# Antibody design review: DUF3768 domain-containing protein

The target is a DUF3768 domain-containing protein from the Agrobacterium tumefaciens complex.

Target sequence: MGCAFKQNISGNAAGRAAAIREKNDAFRKSLSSGRVVLTPGVTNLNADHQRAVISGMKDFDDFSTDNDPYGEHDFGAVTVEDAVFFWKIDYYDLDLQFGSSDPADDDVTCRVLTIMRADEY

Starting Fv, numbered sequentially along its heavy (HC) and light (LC) chains: VH: EVQLVQSGAEVKKPGESLRISCKGSGYNFAFHHIEWVRQMPGKGLEWMGDISPLFSVKNYSPSFQGHVTISADKSISTAYLQWSSLKASDTAMYYCARDDLIRGRPKGYWGQGTLVTVSS VL: DIVMTQTPLSLPVTPGEPASISCKSSQSLHGSYSDTNFVTWYLQKPGQSPQLLIYWVSRRASGVPDRFSGSGSGTDFTLKISRVEAEDVGVYYCQNYLEYPITFGQGTKLEIK

A model of the two together, with the target as the first chain:
């Protein structure tokens, strides 16, 4: 449940979700504005396979109400060589003690992107 | 299969400390939030807070902030709920529960509950 | 904090008859991106842990019979049981799942009369 369920009020609901989504998309595609965590199911892959998983994640656009009910683009699944991988973004405070008070504000938010093999889930 | 197994029932006196546990198995413990829910005798459910075990990131209900401590040790797949000084009003059933990776889809994995009785 | 108010608090029902439980939230539970509302329903059978029945207003959890249905939007939500069976006895809770703090309704005790 954590910070993934709680959103601070910073404007109308639609505007806040769009701002968060923009930041999540930028982070997912660049990997440069937060922390990236790879689980053993990913780190044990050879380099070409890891690149394919990351590329699949960067290209992912199959968001729906079933997998993205808040519209923030914070979760997805990709299939590479018959294996399924999940990725997700969590919003923490800068000290990693509590959930972020405002996921749309980089000054108070540490984004953590985790990539895992589905059977580690 | 996903399982959450809680520590056994406790009988304590006011002023004593207590830590109860919730051990998760059948999934990758670090990557799912564990929440704690209180149910006082004859009363409804109350959300106490949760923890993301990966970095021990916590959220508390305002009603429980400062009254309990939520923690986790991901190396042994265990979350904890702790009091430094119990009160009689802490007498209740305590449940842990696990969420889904997809936010907004609670999957309903619940521990069996831990009964805590605090009496003089 | 979002307050969830259930009515009735006690619901005696004759087996085979329908039952309906209302849950009202103090604020809209409508999601900002999707048309769904973040309301969850649980059943706690006597002596058991709560079990998930319905999420996102109307989505039944795995294994939940189709006699259970949910509806509503905004601040008004309803759980219906089309034909109550003996195994449906217990306390039903609605829950805010939109934002922290997560909050539950008071519970509705369903009993066979």
């Amino acid at each position: 449940m954590g910070c993934a369920f709680k959103q601070n009020i910073s404007g109308n609901a639609a505007g806040r979700a769009a701002a968060i989504r923009e930041k999540n998309d930028a982070f997912r595609k660049s990997l440069s504005s937060g922390r990236v965590v790879l689980t053993p199911g990913v780190t044990n892959l050879n380099a070409d396979h890891q690149r394919a998983v990351i590329s699949g994640m960067k290209d992912f656009d199959d968001f729906s109400t079933d997998n993205d009910p808040y519209g923030e683009h914070d979760f997805g699944a990709v299939t590479v060589e018959d294996a399924v991988f999940f990725w997700k973004i969590d919003y923490y405070d800068l000290d990693l003690q509590f959930g972020s008070s405002d996921p749309a504000d980089d000054d108070v938010t540490c984004r953590v992107l985790t990539i895992m093999r589905a059977d580690e889930y | 299969e996903v399982q959450l197994v809680q520590s056994g029932a406790e009988v304590k006196k006011p002023g004593e400390s207590l830590r109860i546990s919730c051990k998760g198995s059948g999934y990758n413990f670090a990557f799912h939030h564990i929440e704690w829910v209180r149910q006082m005798p004859g009363k409804g459910l109350e959300w106490m807070g949760d923890i993301s075990p990966l970095f021990s990131v916590k959220n508390y209900s305002p009603s429980f902030q400062g009254h309990v401590t939520i923690s986790a040790d991901k190396s042994i797949s265990t979350a904890y709920l702790q009091w430094s000084s119990l009160k009689a009003s802490d007498t209740a059933m305590y449940y842990c529960a696990r969420d889904d990776l997809i936010r907004g889809r609670p999957k309903g994995y619940w521990g069996q509950g831990t009964l805590v009785t605090v009496s003089s | 904090d979002i307050v969830m108010t259930q009515t009735p608090l006690s619901l005696p029902v004759t087996p085979g008859e329908p039952a309906s439980i209302s849950c009202k939230s103090s604020q809209s539970l409508h999601g900002s991106y999707s048309d769904t509302n973040f309301v969850t329903w649980y059943l706690q059978k006597p002596g058991q842990s709560p079990q998930l029945l319905i999420y996102w207003v109307s989505r039944r959890a795995s294994g939940v019979p189709d006699r259970f249905s949910g509806s509503g939007s905004g601040t008004d939500f309803t759980l219906k049981i089309s034909r109550v069976e003996a195994e449906d006895v217990g306390v039903y809770y609605c829950q805010n799942y939109l934002e922290y703090p997560i909050t539950f309704g008071q519970g509705t005790k369903l009993e066979i009369k």

Every structure here, and every gain, loss or tie in binding, is computed rather than measured.

## 1. HC Asp50 and Val57

The substitutions are HC Asp50 to Asn and HC Val57 to Tyr. Asp50 has no stable contact, while Val57 rests on target Tyr92, Leu96, Gln97 and Phe98. Relative to the running best, the starting design, this variant is predicted to bind worse.

Asn50 stays unengaged, Tyr57 trades target Leu96 and Gln97 for Gly99, and HC Ser52 loses its hydrogen bond to target Tyr92. The larger ring may crowd this patch.

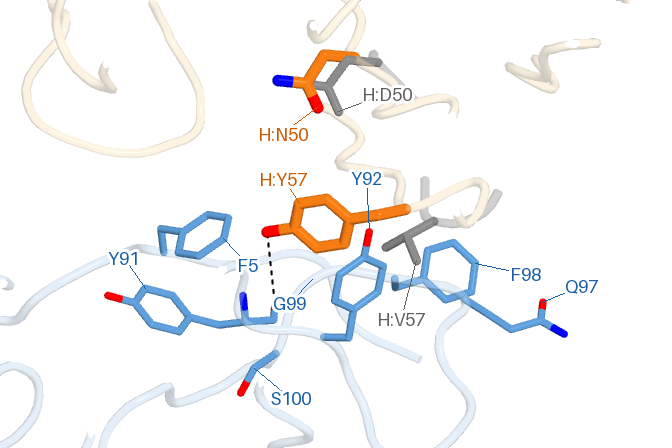
HC Val57 to Tyr and Asp50 to Asn near target Tyr92 and Phe98, with old side chains gray, new ones orange and the target blue. The close-ups each come from a single predicted structure, whose polar contacts are dashed; a bond that most other predictions lack is treated as absent in the text.

## 2. HC Leu54, Val57 and Arg103

HC Leu54, touching target Val37, becomes Glu, and HC Val57 becomes Gln. HC Arg103, which lies against target Tyr70 and salt-bridges Glu72 and Asp74, becomes Ile. For this binder, the combination is predicted to hinder binding severely.

No reliable pose emerges. Removing the salt bridges and making hydrophobic contacts polar could both contribute.

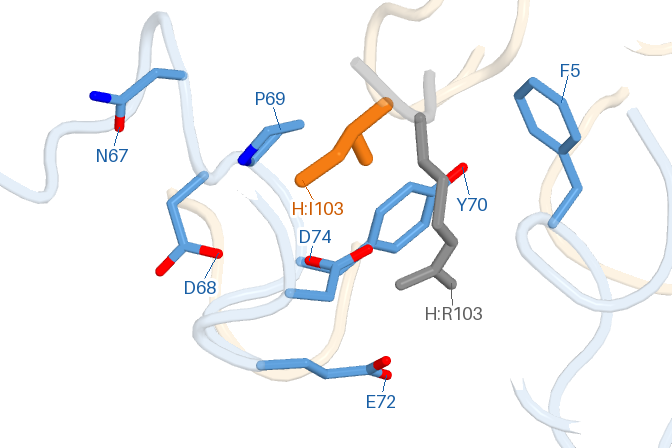
HC Arg103 to Ile, overlaid on the earlier pose near target Glu72 and Asp74.

## 3. HC Lys58 and Arg103, LC Ser34

HC Lys58, backbone-bonded to target Gln97, and HC Arg103 both become Leu. LC Ser34, which touches target Thr65 and hydrogen-bonds to Pro69's backbone, becomes Val. The prediction versus the running best: much weaker.

Again the binder cannot be placed with confidence. Losing Arg103, common to both variants, is a plausible cause.

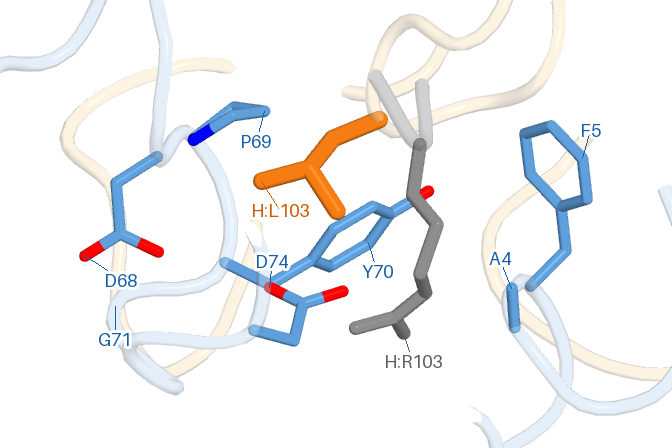
HC Arg103 to Leu, overlaid on the earlier pose near target Tyr70 and Asp74.

## 4. HC Asp50, LC Ile102

HC Asp50 to Tyr and LC Ile102 to Leu change two residues without lasting target contacts. Predicted affinity stays about the same.

Neither replacement engages the target, which may explain the tolerance. Neither is kept.

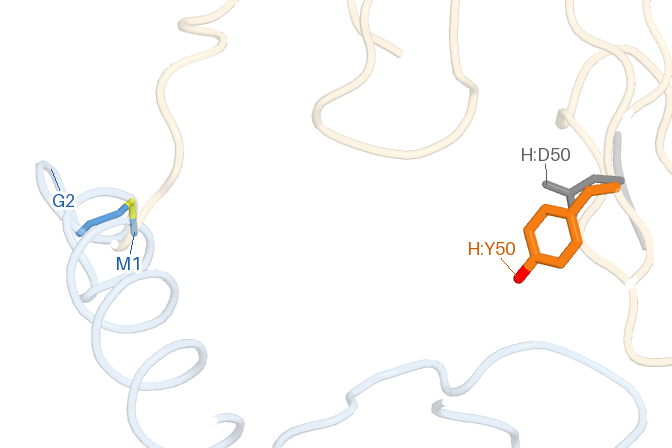
HC Asp50 to Tyr near target Met1 and Gly2.

## 5. LC Tyr97 and Tyr100

LC Tyr97, whose backbone hydrogen-bonds to target Tyr70, becomes Ser. LC Tyr100, against target Lys6, becomes Lys. Should these be adopted, the target is expected to be held about equally tightly.

Ser97 preserves the backbone bond and Lys100 disengages, suggesting that neither ring is essential. The starting design stays.

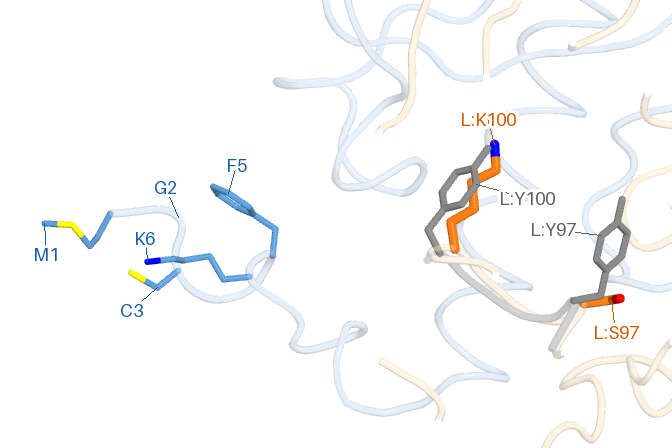
LC Tyr100 to Lys and Tyr97 to Ser, with target Phe5 and Lys6.

## 6. HC Phe55, LC Phe38

HC Phe55, against target Val37, Leu96 and Val112, and LC Phe38, against target Pro69 and Tyr70, both become Tyr. Relative to the running best, this variant is predicted to bind worse.

Tyr55 exchanges target Val37 for Tyr92, while Tyr38 hydrogen-bonds to target Pro69's backbone and leaves Tyr70. A hydroxyl may suit the greasy patch around position 55 poorly.

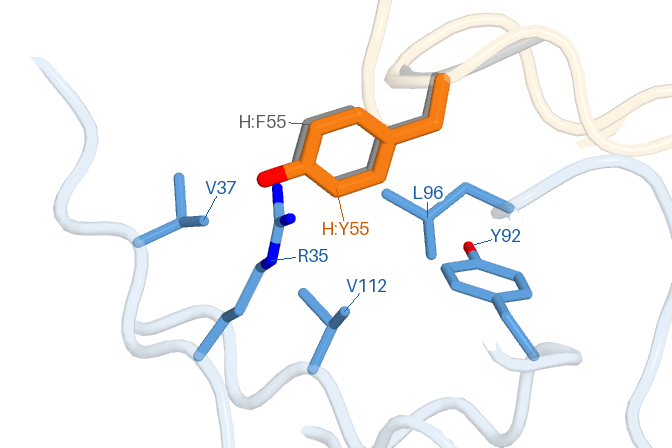
HC Phe55 to Tyr among target Val37, Tyr92, Leu96 and Val112.

## 7. HC Leu54, LC Gly31 and Thr36

This variant takes HC Leu54 to Tyr, LC Gly31 to Leu and LC Thr36 to Ile. Only Leu54 has a consistent contact, with target Val37. For this binder, the set is predicted to help binding, and all three carry forward.

Tyr54 stays on Val37, Leu31 reaches target Tyr70, and Ile36 meets target Thr65 and Pro69. Extra hydrophobic cover on this loop is a likely reason, though no substitution is isolated.

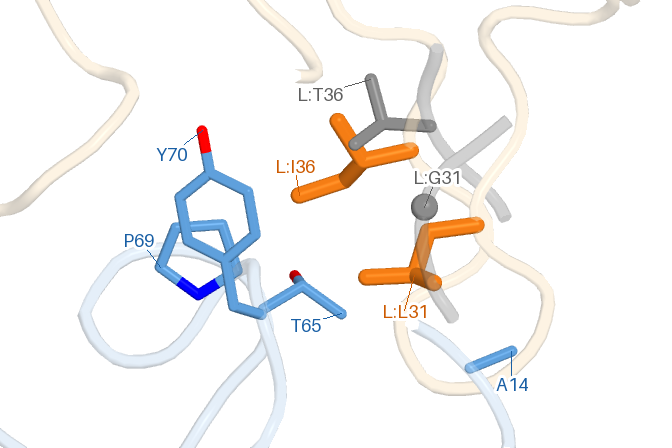
LC Gly31 to Leu and Thr36 to Ile beside target Thr65, Pro69 and Tyr70.

## 8. HC Leu101 and Ile102

HC Leu101, nestled among target Phe75, Phe86, Lys88, Met116 and Tyr121, becomes Phe. HC Ile102, touching target Asn67, Pro69 and Phe75, becomes Val. Modelled binding versus the running best: roughly equivalent, so neither is kept.

Phe101 adds target Trp87, while Val102 retains only Phe75. The effects may cancel.

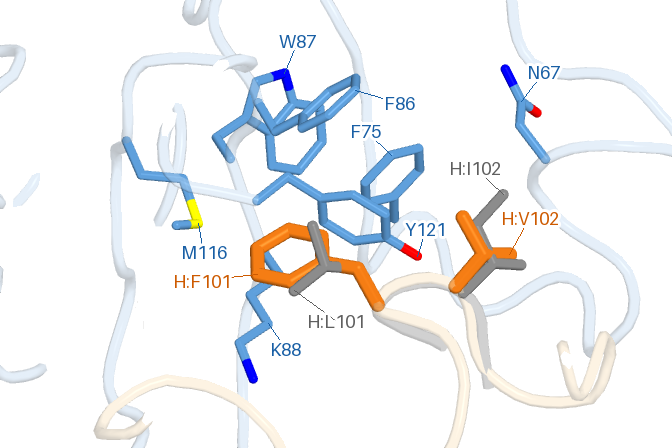
HC Leu101 to Phe and Ile102 to Val near target Phe75, Phe86 and Trp87.

## 9. HC Ser52 and Tyr54, LC Tyr100

HC Ser52, hydrogen-bonded to target Tyr92, becomes Asp. HC Tyr54 and LC Tyr100, now on target Val37 and Phe5 respectively, both become Leu. Predicted affinity is essentially unchanged, and the running best stands.

Neither leucine holds a contact. Asp52 keeps the bond and presses against Tyr92, but approaches negatively charged target Asp90. Gains and costs may balance.

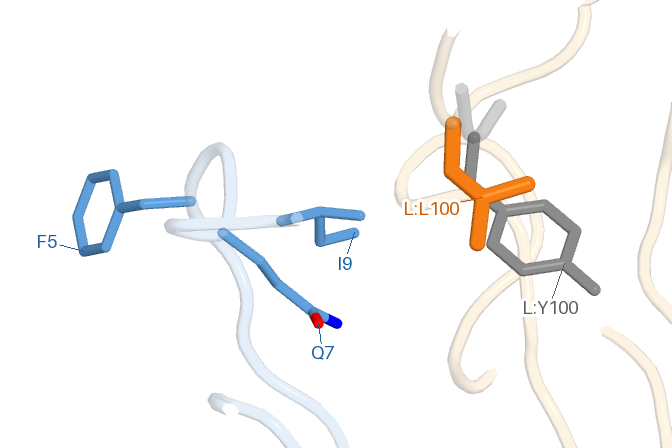
LC Tyr100 to Leu near target Phe5, Gln7 and Ile9.

## 10. HC Asp100, LC Tyr97

HC Asp100, currently hydrogen-bonded to target Tyr121, becomes Pro. LC Tyr97, bonded through its backbone to target Tyr70, becomes Gly. With these adopted, the target is expected to be held more tightly, and both carry forward.

Pro100 loses its contact and Gly97 keeps the bond, so the contacts do not explain the gain. Proline might stiffen the HC loop favorably.

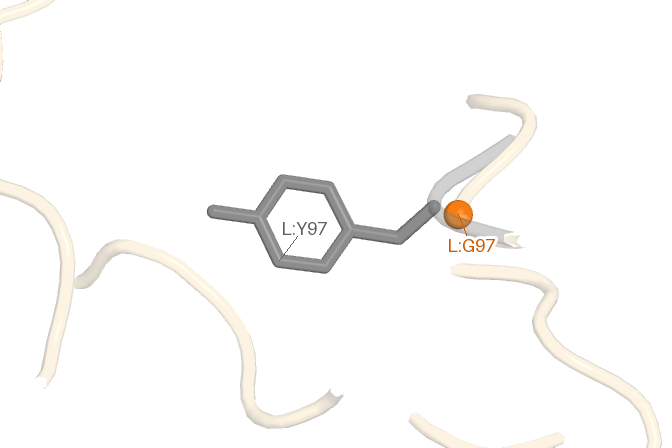
LC Tyr97 to Gly, with no target residue close enough to draw.

## 11. HC Tyr54 and Arg103

HC Tyr54, on target Val37, and HC Arg103, paired with target Glu72 and Asp74, both become Ser. Relative to the running best, this variant is expected to bind far worse.

The pose shifts, Ser54 disengages, and Ser103 only grazes target Pro69. Since losing Tyr54 is tolerated in variant 9, the missing salt bridges are the likelier cause.

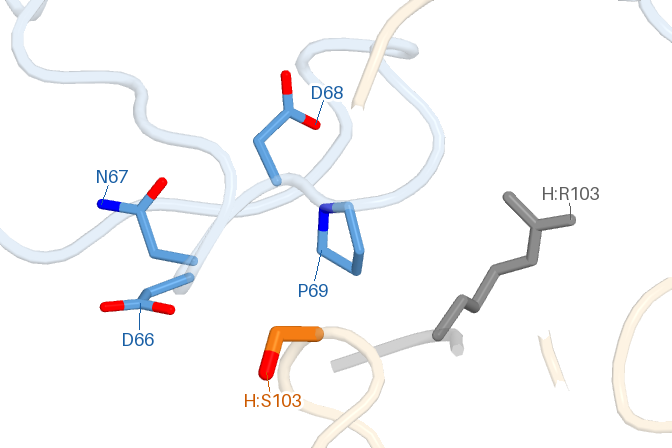
HC Arg103 to Ser near target Asp68 and Pro69, with the old binder overlaid on the new pose.

## 12. HC Leu101, LC Trp56

HC Leu101, beside target Phe75 and Phe86, becomes Phe, as does LC Trp56, which covers target Asp66 and Pro69. For this binder, the pair is predicted to hinder binding.

Phe101 adds target Trp87, Thr114 and a backbone bond to Tyr121. However, Phe56 loses Asp66, and HC Ile102 leaves target Asn67 and Pro69. Given variant 8, shrinking Trp56 is the likelier cost.

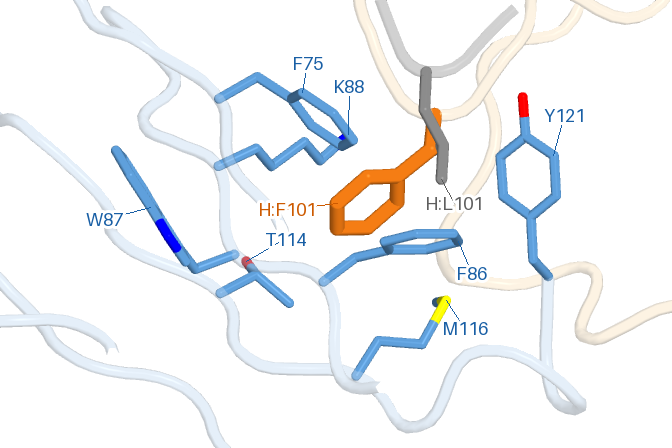
HC Leu101 to Phe among target Phe75, Trp87, Thr114 and Tyr121.

## 13. LC Phe38, Tyr100 and Pro101

LC Phe38, on target Pro69 and Tyr70, becomes Gly. LC Tyr100, on target Phe5 and Lys6, becomes Asp, and LC Pro101, also on Phe5, becomes Arg. Predicted affinity holds about level, and none is kept.

All three positions disengage, while HC Tyr27, Asn28 and His32 gain interactions with target Tyr121, Glu120 and Met116 respectively, perhaps compensating.

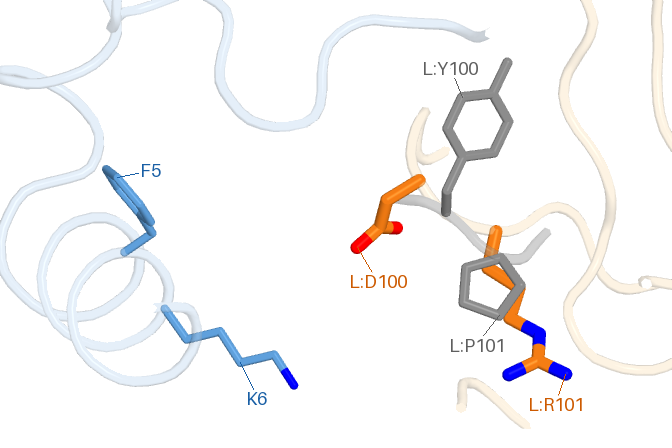
LC Tyr100 to Asp and Pro101 to Arg near target Phe5 and Lys6.

## 14. HC Val57 and Ile102

HC Val57, against target Tyr92, Leu96 and Phe98, becomes Pro. HC Ile102, against target Asn67, Pro69 and Phe75, becomes Leu. Should these be adopted, the target is expected to be held more weakly.

Pro57 swaps target Leu96 for Gln97, and Leu102 loses Pro69. Variant 8 tolerates that loss, so proline's backbone constraint may matter more.

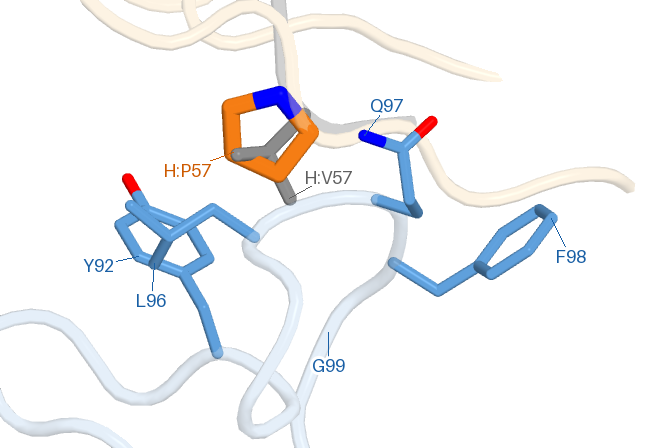
HC Val57 to Pro near target Tyr92, Leu96, Gln97 and Phe98.

## 15. HC Ser52, LC Leu98

HC Ser52, touching and hydrogen-bonding to target Tyr92, becomes Asp. LC Leu98, which just brushes target Ile9 and Tyr70, becomes Tyr. Computed binding versus the running best: stronger, and both carry forward.

Tyr98 lies against target Gly11 and Asn12. Asp52 holds Tyr92 despite nearby target Asp90, and HC His33 adds a hydrogen bond to Tyr92. Both the ring's longer reach and this extra bond may contribute.

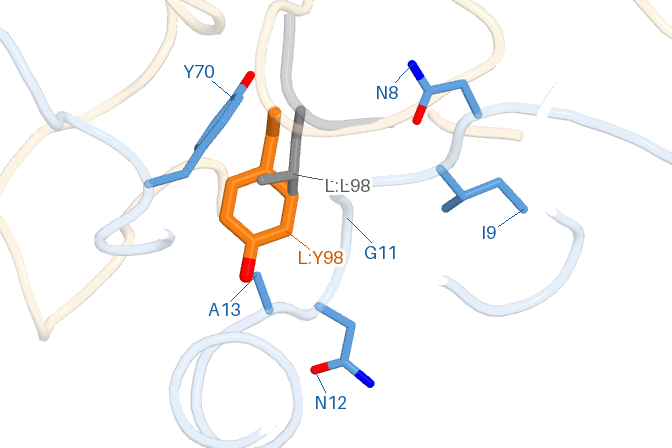
LC Leu98 to Tyr near target Ile9, Gly11 and Asn12.

## 16. HC Asn28, LC Ile102

HC Asn28, touching target Glu120 and sharing a backbone hydrogen bond with it, becomes Ser. The unengaged LC Ile102 becomes Pro. Predicted affinity stays about the same, so neither is kept.

Ser28 preserves both interactions, probably because they depend little on the side chain.

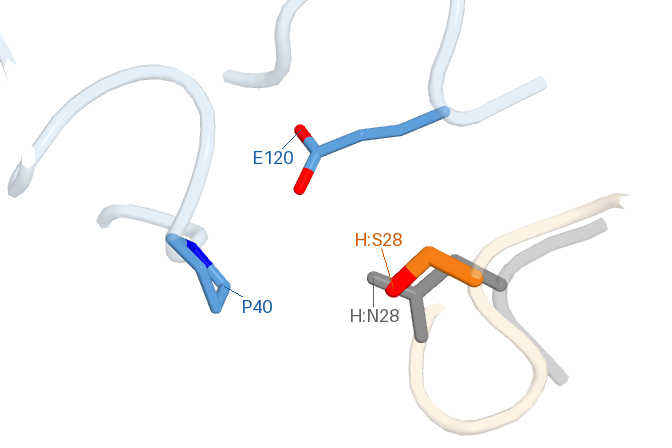
HC Asn28 to Ser near target Pro40 and Glu120.

## The final design and what the target favors

Variant 15 is the overall best, predicted to bind far better than the start. It carries HC Asp52, Tyr54 and Pro100, and LC Leu31, Ile36, Gly97 and Tyr98.

Final sequence: VH: EVQLVQSGAEVKKPGESLRISCKGSGYNFAFHHIEWVRQMPGKGLEWMGDIDPYFSVKNYSPSFQGHVTISADKSISTAYLQWSSLKASDTAMYYCARDPLIRGRPKGYWGQGTLVTVSS VL: DIVMTQTPLSLPVTPGEPASISCKSSQSLHLSYSDINFVTWYLQKPGQSPQLLIYWVSRRASGVPDRFSGSGSGTDFTLKISRVEAEDVGVYYCQNGYEYPITFGQGTKLEIK

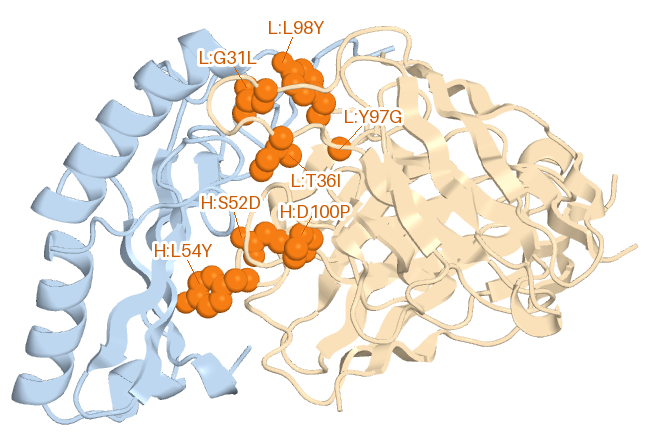
The final complex, with the target pale blue, the binder pale orange and changed side chains as orange spheres.

Every variant combines substitutions, so individual preferences are inferred. The predictions most clearly favor positively charged HC Arg103 opposite target Glu72 and Asp74. They also favor hydrophobic HC Phe55 and Val57 around target Leu96, and a bulky nonpolar residue at HC 101 beside target Phe75 and Phe86. On the LC, they favor Leu31, Ile36 and Trp56 covering the target's Thr65–Tyr70 loop, and Tyr98 reaching target Gly11 and Asn12.

HC 28 and LC 97 bond through their backbones and appear to accept smaller residues, and LC 100 looks permissive. The predictions argue against replacing HC Arg103, adding a hydroxyl at HC 55, putting a bulky, polar or rigid residue at HC 57, and shrinking LC Trp56.